Interface mutations in a minibinder against a death-on-curing family toxin

The target is a death-on-curing family toxin from a type II toxin-antitoxin system of Candidatus Saccharibacteria. The site comprises a helix near its N terminus, the following loop and part of a later helix. All structures are computed, and each statement about binding is a prediction drawn from a modeled interface.

Target sequence: MIGLTLEQILQLHALVLVKDCGAGGVRDVGRLDAAVCAQTQVVFSEELYPDIFSKAAAVIRSVVADHPFVDGNKRTAILAGLTLLELNNYHFDAISGELEDFAVRIATDHLSIAEIADWLRAHVNEKELQ

Starting binder, 86 residues: QGSKAEGAQRLARLLAAVFGPDSTFDGVDLRDFDPDDPRSQRFLRRFGERFASPRYGPVTRKYRDPSSAQAALTEFKRLFEALARQ

The predicted pose of the binder on its target:
């Protein structure tokens, strides 16, 4: 599986801020690092998030819930998660309105990793590679 | 071809999913980036300023000058190339 680096997440965040004209900055470096490390986290010699949808869900929830950035946390979270899926051959095909509603739901309804992963599975396909 | 065109299209769809149908950044199309275009230089300054913000502290120190911002963008475009190879 191809993962996201800290630098790639920061690049995605910078793109969000250019689009949204928001303030730059990392509010919490430790939480940002935790979001990156979630992709490969191991507990008792097993990956905590073994499939790509669980990995994407972990990144998304970490950034949405923990607010590692000053601005643009929701859009950065979603863009990072979708980029991770695309790197691993899954193409997101939901419309922008559904994506914004989902990001709000993660925060307000405290969605679990499994719930986020299931939603992502329902909104991707593999045919867009062609 | 597993080319920049395919990677650029995948990135454009990602950006459309997140931001709506506008796939440009200050008039710059990341799929066809021209470093000599004045709009590209304005984009690189704004992109670099987000990374060079004192609020980022040491996390983004390497992006604080324009050549580092352009290098960061070049590395980000390699991500698009990886997308095209899938």
């Amino acid at each position: 599986m191809i993962g996201l680096t800290l630098e790639q997440i920061l690049q995605l965040h910078a793109l969000v801020l250019v689009k949204d004209c928001g303030a730059g900055g990392v509010r919490d470096v430790g939480r940002l690092d935790a979001a990156v490390c979630a992709q490969t986290q191991v507990v008792f010699s097993e990956e905590l998030y073994p499939d790509i949808f669980s990995k994407a869900a972990a990144v998304i929830r970490s950034v949405v819930a923990d607010h590692p950035f000053v601005d643009g946390n929701k859009r950065t979270a979603i863009l990072a998660g979708l980029t991770l899926l695309e790197l691993n051959n899954y193409h997101f095909d939901a419309i922008s309105g559904e994506l914004e509603d989902f990001a709000v739901r993660i925060a307000t309804d405290h969605l679990s990793i499994a719930e986020i992963a299931d939603w992502l599975r329902a909104h991707v396909n593999e045919k867009e590679l062609q | 071809q597993g080319s920049k065109a395919e990677g650029a299209q995948r990135l454009a769809r990602l950006l459309a999913a997140v931001f709506g149908p506008d796939s440009t950044f200050d008039g710059v199309d990341l799929r066809d980036f021209d470093p000599d275009d004045p709009r590209s230089q304005r984009f690189l300054r704004r992109f670099g300023e987000r990374f060079a913000s004192p609020r980022y502290g040491p996390v983004t120190r390497k992006y604080r000058d324009p050549s580092s911002a352009q290098a960061a963008l070049t590395e980000f475009k390699r991500l698009f190339e990886a997308l095209a190879r899938q």

Mutations are always in the binder. Each variant is made from and compared with the baseline, the best design so far.

Variant 1. R13Y+D22E+F51W changes Arg13, which has no steady partner, loop residue Asp22, salt-bridged to target Lys19, and helix 2 residue Phe51, against target Leu10, Gln11 and Ala14. Predicted binding is about unchanged, and the baseline stays. The salt bridge disappears and Trp51 trades target Ala14 for Glu7; new packing by binder Leu11 and Ala17 may compensate.

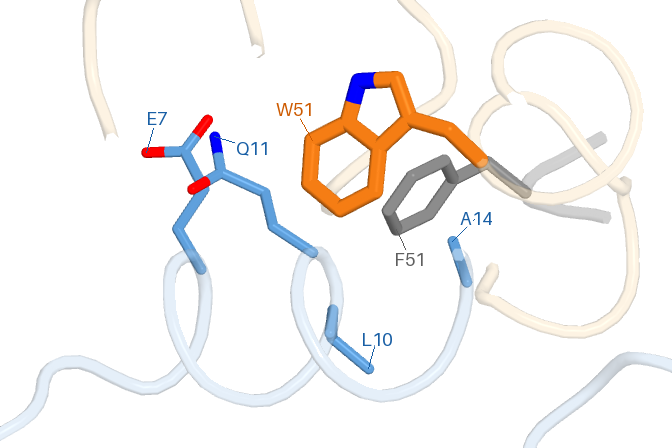
F51W beside target Glu7, Leu10, Gln11 and Ala14, with the old side chain gray, the new orange and target residues blue. The close-ups each come from a single predicted structure, whose polar contacts are dashed; the text counts only contacts that most of the models share.

Variant 2. L15K+A72G+L83I alters helix 1 residue Leu15, touching target Leu79, and two helix 4 residues: Ala72, whose backbone hydrogen-bonds to target Gln11, and Leu83, against target Glu86 and Leu87. The predicted loss is large. No reliable complex emerges; burying a lysine or loosening a helix with glycine could be responsible.

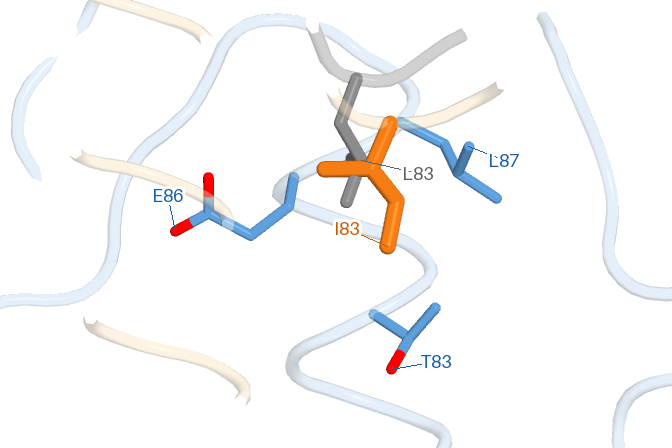
L83I with target Thr83, Glu86 and Leu87.

Variant 3. F51S+F76H+L83R replaces Phe51 and Leu83, with the contacts above, and helix 4 residue Phe76, resting on target Gln11 and Leu15. It is predicted to bind far worse. Its placement is uncertain, plausibly because three hydrophobic side chains turn polar together.

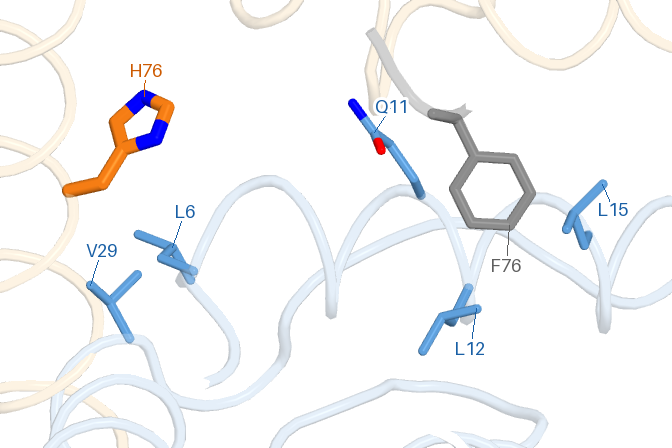
F76H overlaid on the baseline pose, near target Gln11, Leu12 and Leu15.

Variant 4. L15A+F51L+E75D shrinks Leu15, on target Leu79, Phe51, on target Leu10, Gln11 and Ala14, and helix 4 residue Glu75, which grazes target Gln11. A predicted gain makes this the baseline. Leu51 keeps target Leu10 and Ala14, Ala15 scarcely reaches its partner, and Asp75 sits near the like-charged target Glu7. Binder Leu11 now meets target Leu15, so smaller side chains may let the helices settle better.

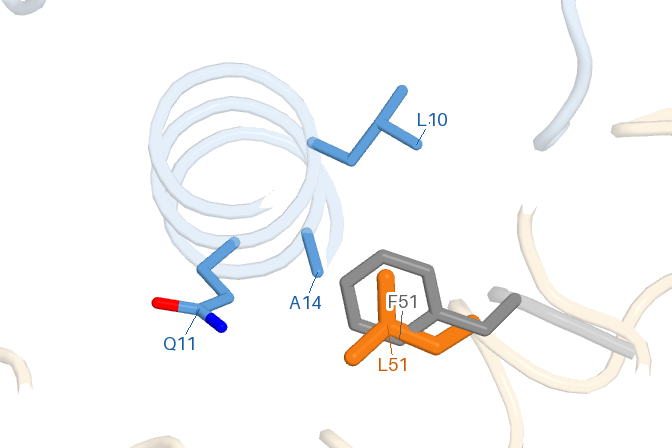
F51L with target Leu10, Gln11 and Ala14.

Variant 5. R10W+D75H+Q86N changes helix 1 residue Arg10, salt-bridged to target Glu86, Asp75, near target Glu7, and terminal Gln86, on target Asn89. A large predicted loss follows. Trp10 lies against target Thr83 and Glu86, His75 hydrogen-bonds to target Gln11, and Asn86 meets target Ile2 and Leu87. Losing the arginine's polar bonds may outweigh these additions.

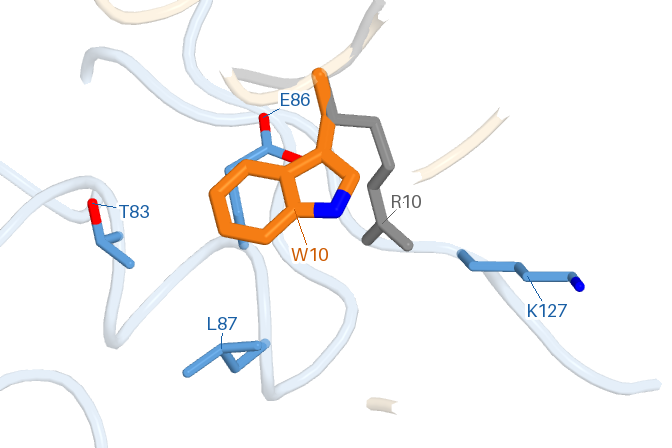
R10W with target Thr83, Glu86, Leu87 and Lys127.

Variant 6. F76Q replaces the ring touching target Leu15. The prediction hardly moves, and the baseline is retained. Gln76 only brushes target Gln11, suggesting that the ring contributes little here.

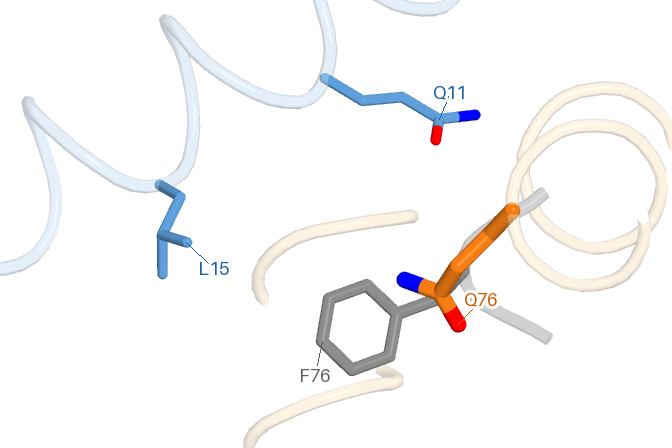
F76Q with target Gln11 and Leu15.

Variant 7. L83W enlarges the side chain on target Leu87. Predicted binding is similar, so leucine stays. Trp83 shifts to target Asn89, and new contacts from binder Asp22 and Arg46 may offset those lost.

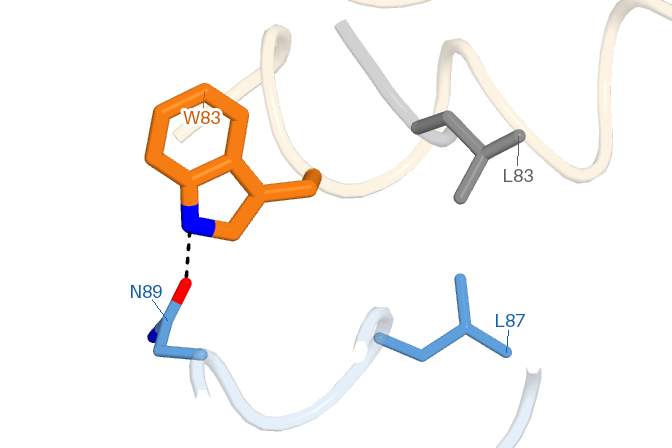
L83W with target Leu87 and Asn89, the old binder overlaid on the new pose.

Variant 8. R10Q+F19D+L51W alters Arg10, paired with target Glu86, helix 1 residue Phe19, among target Val16, Lys19 and Arg75, and Leu51, on target Leu10 and Ala14. It is predicted to bind much worse. Asp19 forms salt bridges with target Lys19 and Arg75 but lies near target Asp20, Gln10 nearly loses its partner, and Trp51 sits as in variant 1. The new charge pairs probably cannot replace the lost ring packing and arginine bonds.

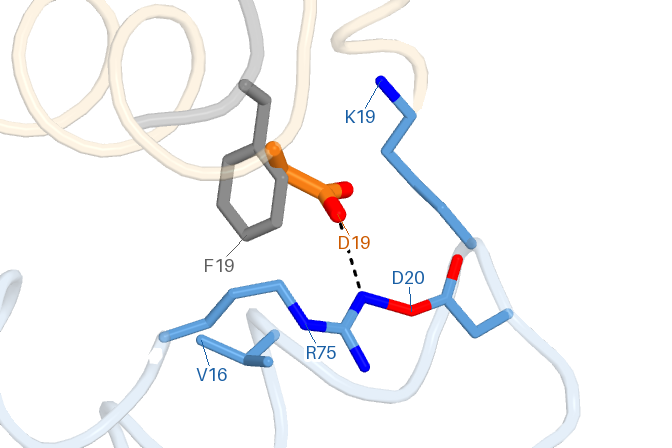
F19D with target Val16, Lys19, Asp20 and Arg75.

Variant 9. F25Y+F47E+D75M changes loop residue Phe25, on target Leu15, Val18 and Lys19, helix 2 residue Phe47, on target Gln11, Ala14 and Leu15, and Asp75, near target Glu7. The result is a predicted loss. Met75 engages target Glu7 and Gln11, but Tyr25 and Glu47 both leave target Leu15. Uncovering that hydrophobic patch is a likely cost.

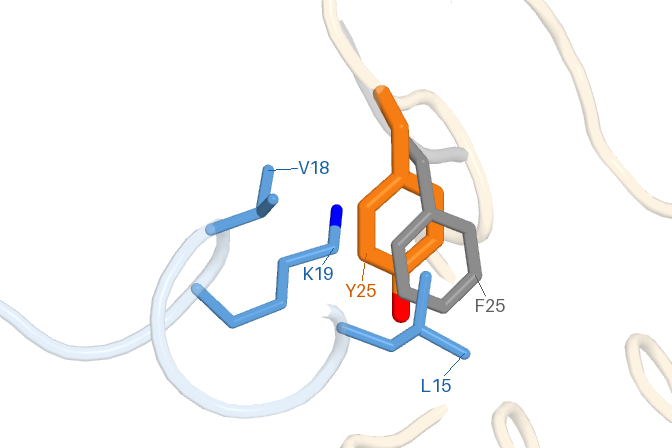
F25Y with target Leu15, Val18 and Lys19.

Variant 10. F47I alone replaces the ring spanning target Gln11, Ala14 and Leu15. The predicted gain is large, and this becomes the baseline. Ile47 keeps only target Ala14, while binder Asp22 bonds to target Lys19 and binder Thr60 reaches target Leu10. A compact hydrophobic residue may let neighboring segments fit better.

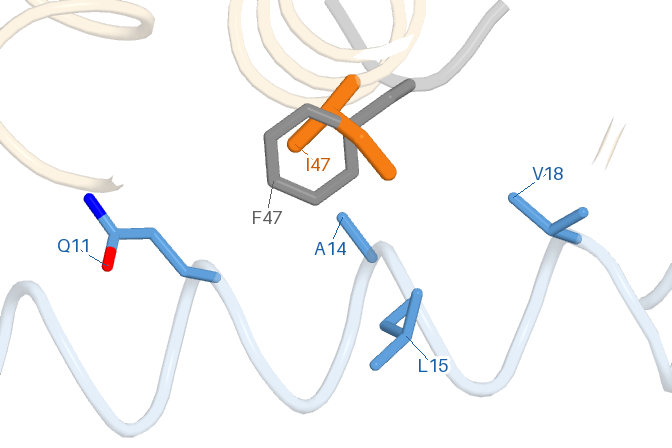
F47I with target Gln11, Ala14, Leu15 and Val18.

Variant 11. R10Y+R13K+D75E alters Arg10, now only grazing target Glu86, Asn89 and His91, Arg13, now bonded to target Glu86 and His91, and Asp75, skimming target Glu7 and Gln11. It is predicted to bind far worse. Tyr10 meets target His91 and Lys13 preserves both bonds. Glu75 presses against target Glu7, where repulsion may contribute.

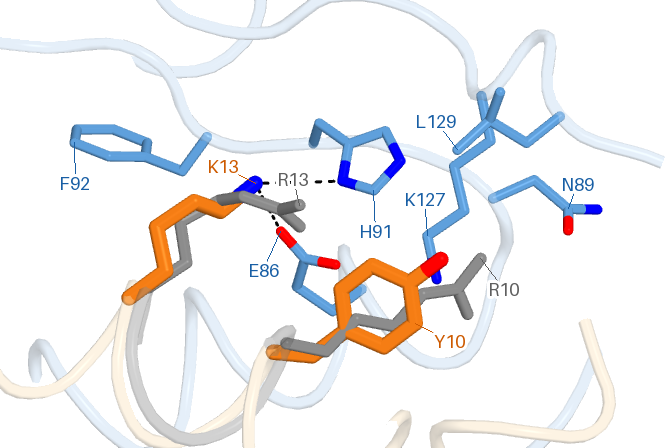
R10Y+R13K with target Glu86, Asn89 and His91.

Variant 12. R10Y alone replaces that loosely engaged arginine. There is a predicted loss, smaller than in variant 11. Tyr10 rests on target Glu86, possibly displacing binder Arg13, whose salt bridge disappears. The other mutations in variant 11 apparently add harm.

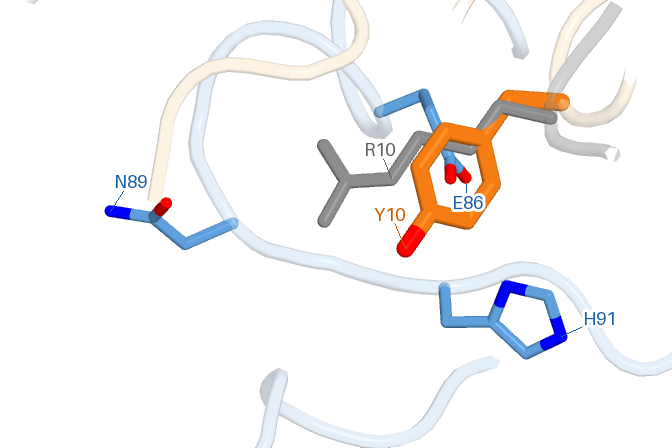
R10Y with target Glu86, Asn89 and His91.

Variant 13. F25V+R55A+D75E changes Phe25, on target Leu15, Val18 and Lys19, loop residue Arg55, touching target Gly24 and backbone-bonded to target Val26, and the lightly engaged Asp75. It is predicted to bind worse. Val25 keeps its partners, Ala55 retains only the backbone bond, and Glu75 meets target Glu7. Less buried surface or adjacent acids could explain this.

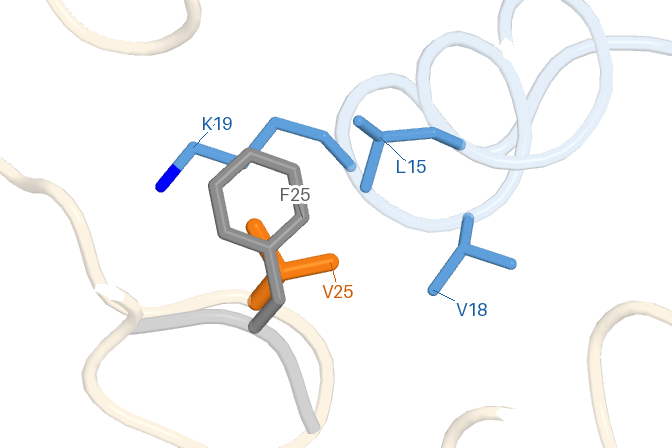
F25V with target Leu15, Val18 and Lys19.

Variant 14. L83F substitutes the leucine on target Leu87. A large predicted loss results. Phe83 adds target Thr83 and Glu86, while binder Leu51 leaves target Gln11. The contacts do not explain the outcome, nor does size alone, since tryptophan is tolerated on an earlier baseline.

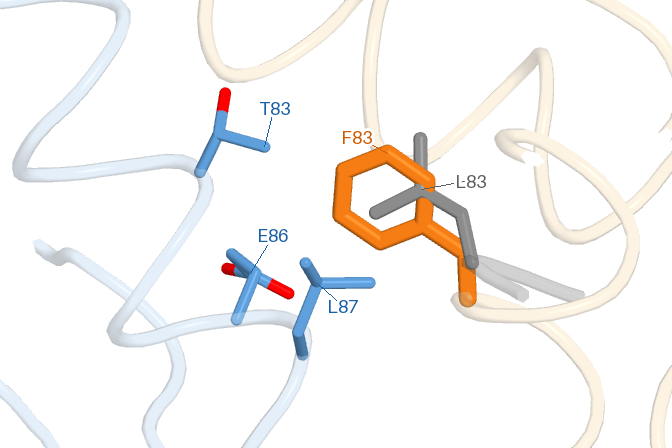
L83F with target Thr83, Glu86 and Leu87.

Variant 15. D22I+R50E+A82G alters Asp22, bonded to target Lys19, helix 2 residue Arg50, on target Val18, and helix 4 residue Ala82, grazing target Leu87. Predicted binding stays level, and the baseline stands. Ile22 has no steady partner, and Glu50 meets target Ala14 and Leu17. As in variant 1, the Asp22 salt bridge seems dispensable.

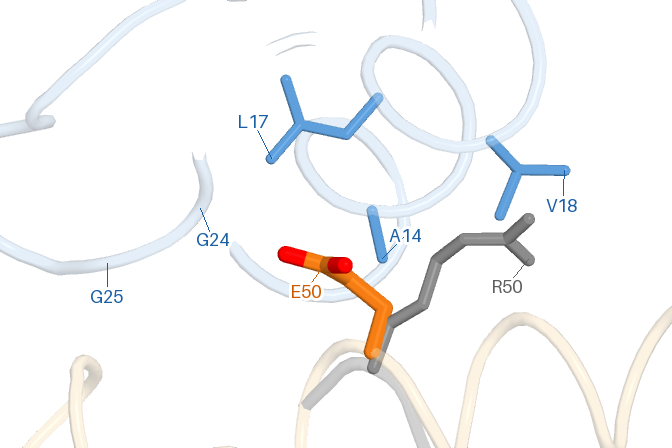
R50E with target Ala14, Leu17 and Val18.

Variant 16. F25M+R55E+L83S replaces Phe25, on target Leu15, Val18 and Lys19, Arg55, along target Gly24 and Val26, and Leu83, on target Leu87. It is predicted to bind much worse. Ser83 keeps its partner, but Met25 leaves target Leu15, and binder Glu55 and Thr24 lose backbone hydrogen bonds. Both binder loops may be less well seated.

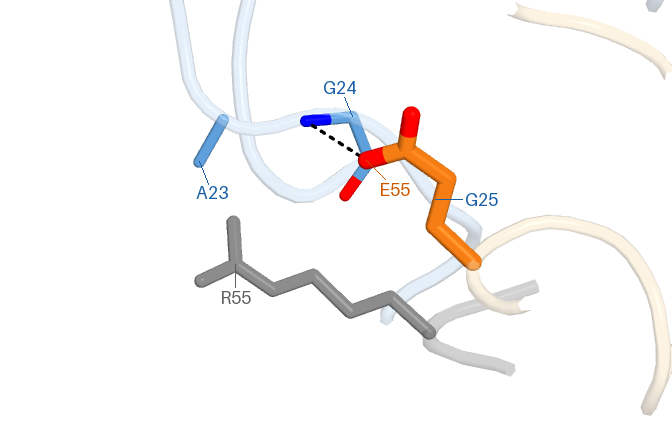
R55E with target Ala23, Gly24 and Gly25.

Variant 17. L51V+K62N+F76L shortens Leu51, on target Leu10, Gln11 and Ala14, helix 3 residue Lys62, salt-bridged to target Glu7, and Phe76, on target Gln11. This brings a predicted loss. Leu76 keeps its contact, but Val51 misses target Ala14 and Asn62 offers only a hydrogen bond. Shorter reach and the lost charge pair may both matter.

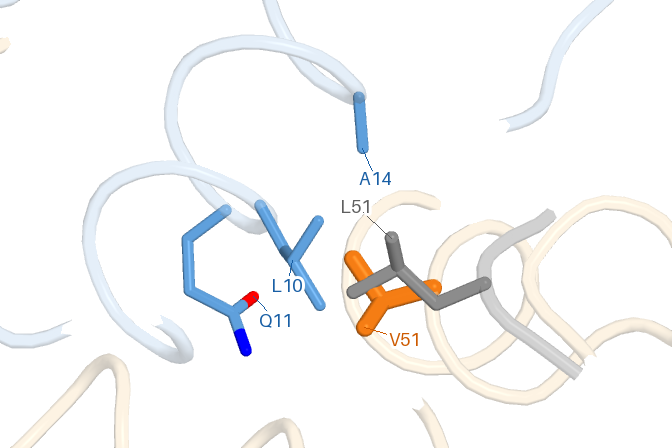
L51V with target Leu10, Gln11 and Ala14.

Variant 18. R10H+I47K+A72N changes Arg10, loosely beside target Glu86, Ile47, on target Ala14, and Ala72, brushing target Gln11. It is predicted to bind better and is kept. His10 hydrogen-bonds to target Glu86, and Lys47 and Asn72 both hydrogen-bond to target Gln11. The lysine also lies along target Ala14 and Val18. Adding polar bonds while preserving packing probably helps, though no mutation is isolated.

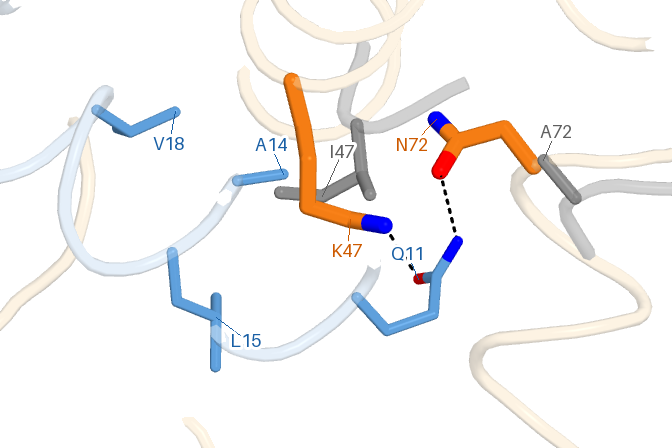
I47K+A72N with target Gln11, Ala14, Leu15 and Val18.

Variant 18 is the best overall, carrying R10H+L15A+F47K+F51L+A72N+E75D relative to the start. It is predicted to bind far better than the start, with a confidently modeled interface.

Final binder: QGSKAEGAQHLARLAAAVFGPDSTFDGVDLRDFDPDDPRSQRFLRRKGERLASPRYGPVTRKYRDPSSAQANLTDFKRLFEALARQ

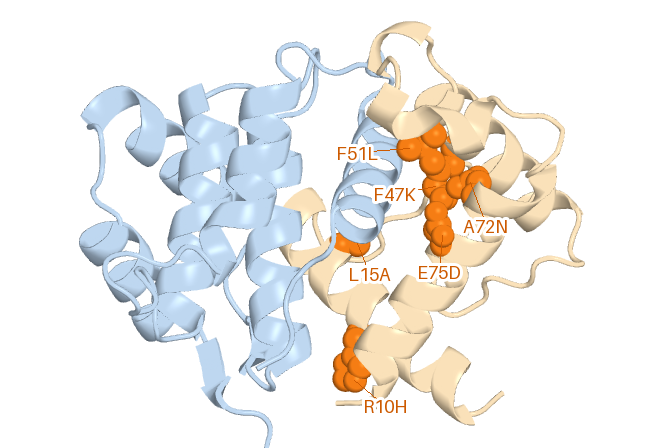
The final complex, with the target pale blue, the binder pale orange and side chains differing from the start as orange spheres.

The predictions favor hydrophobic cover over target Leu10, Ala14, Leu15 and Val16, supplied by binder Phe19, Phe25, Phe43 and Leu51. Binder Leu14 and Val18 cover the later target helix and binder Tyr56 meets target His13 and the loop, although these three are never varied. At binder position 47, isoleucine outperforms phenylalanine, and lysine serves in combination.

Around this core, the predictions favor polar partners: binder His10 and Arg13 for target Glu86, binder Lys47 and Asn72 for target Gln11, binder Lys62 for target Glu7, and a backbone bond to target Val26. Single mutations argue against tyrosine at binder position 10 and phenylalanine at 83. Combined mutations argue, less directly, against acids at 19, 47 and 55, replacing Phe25, and making several hydrophobic contacts polar at once.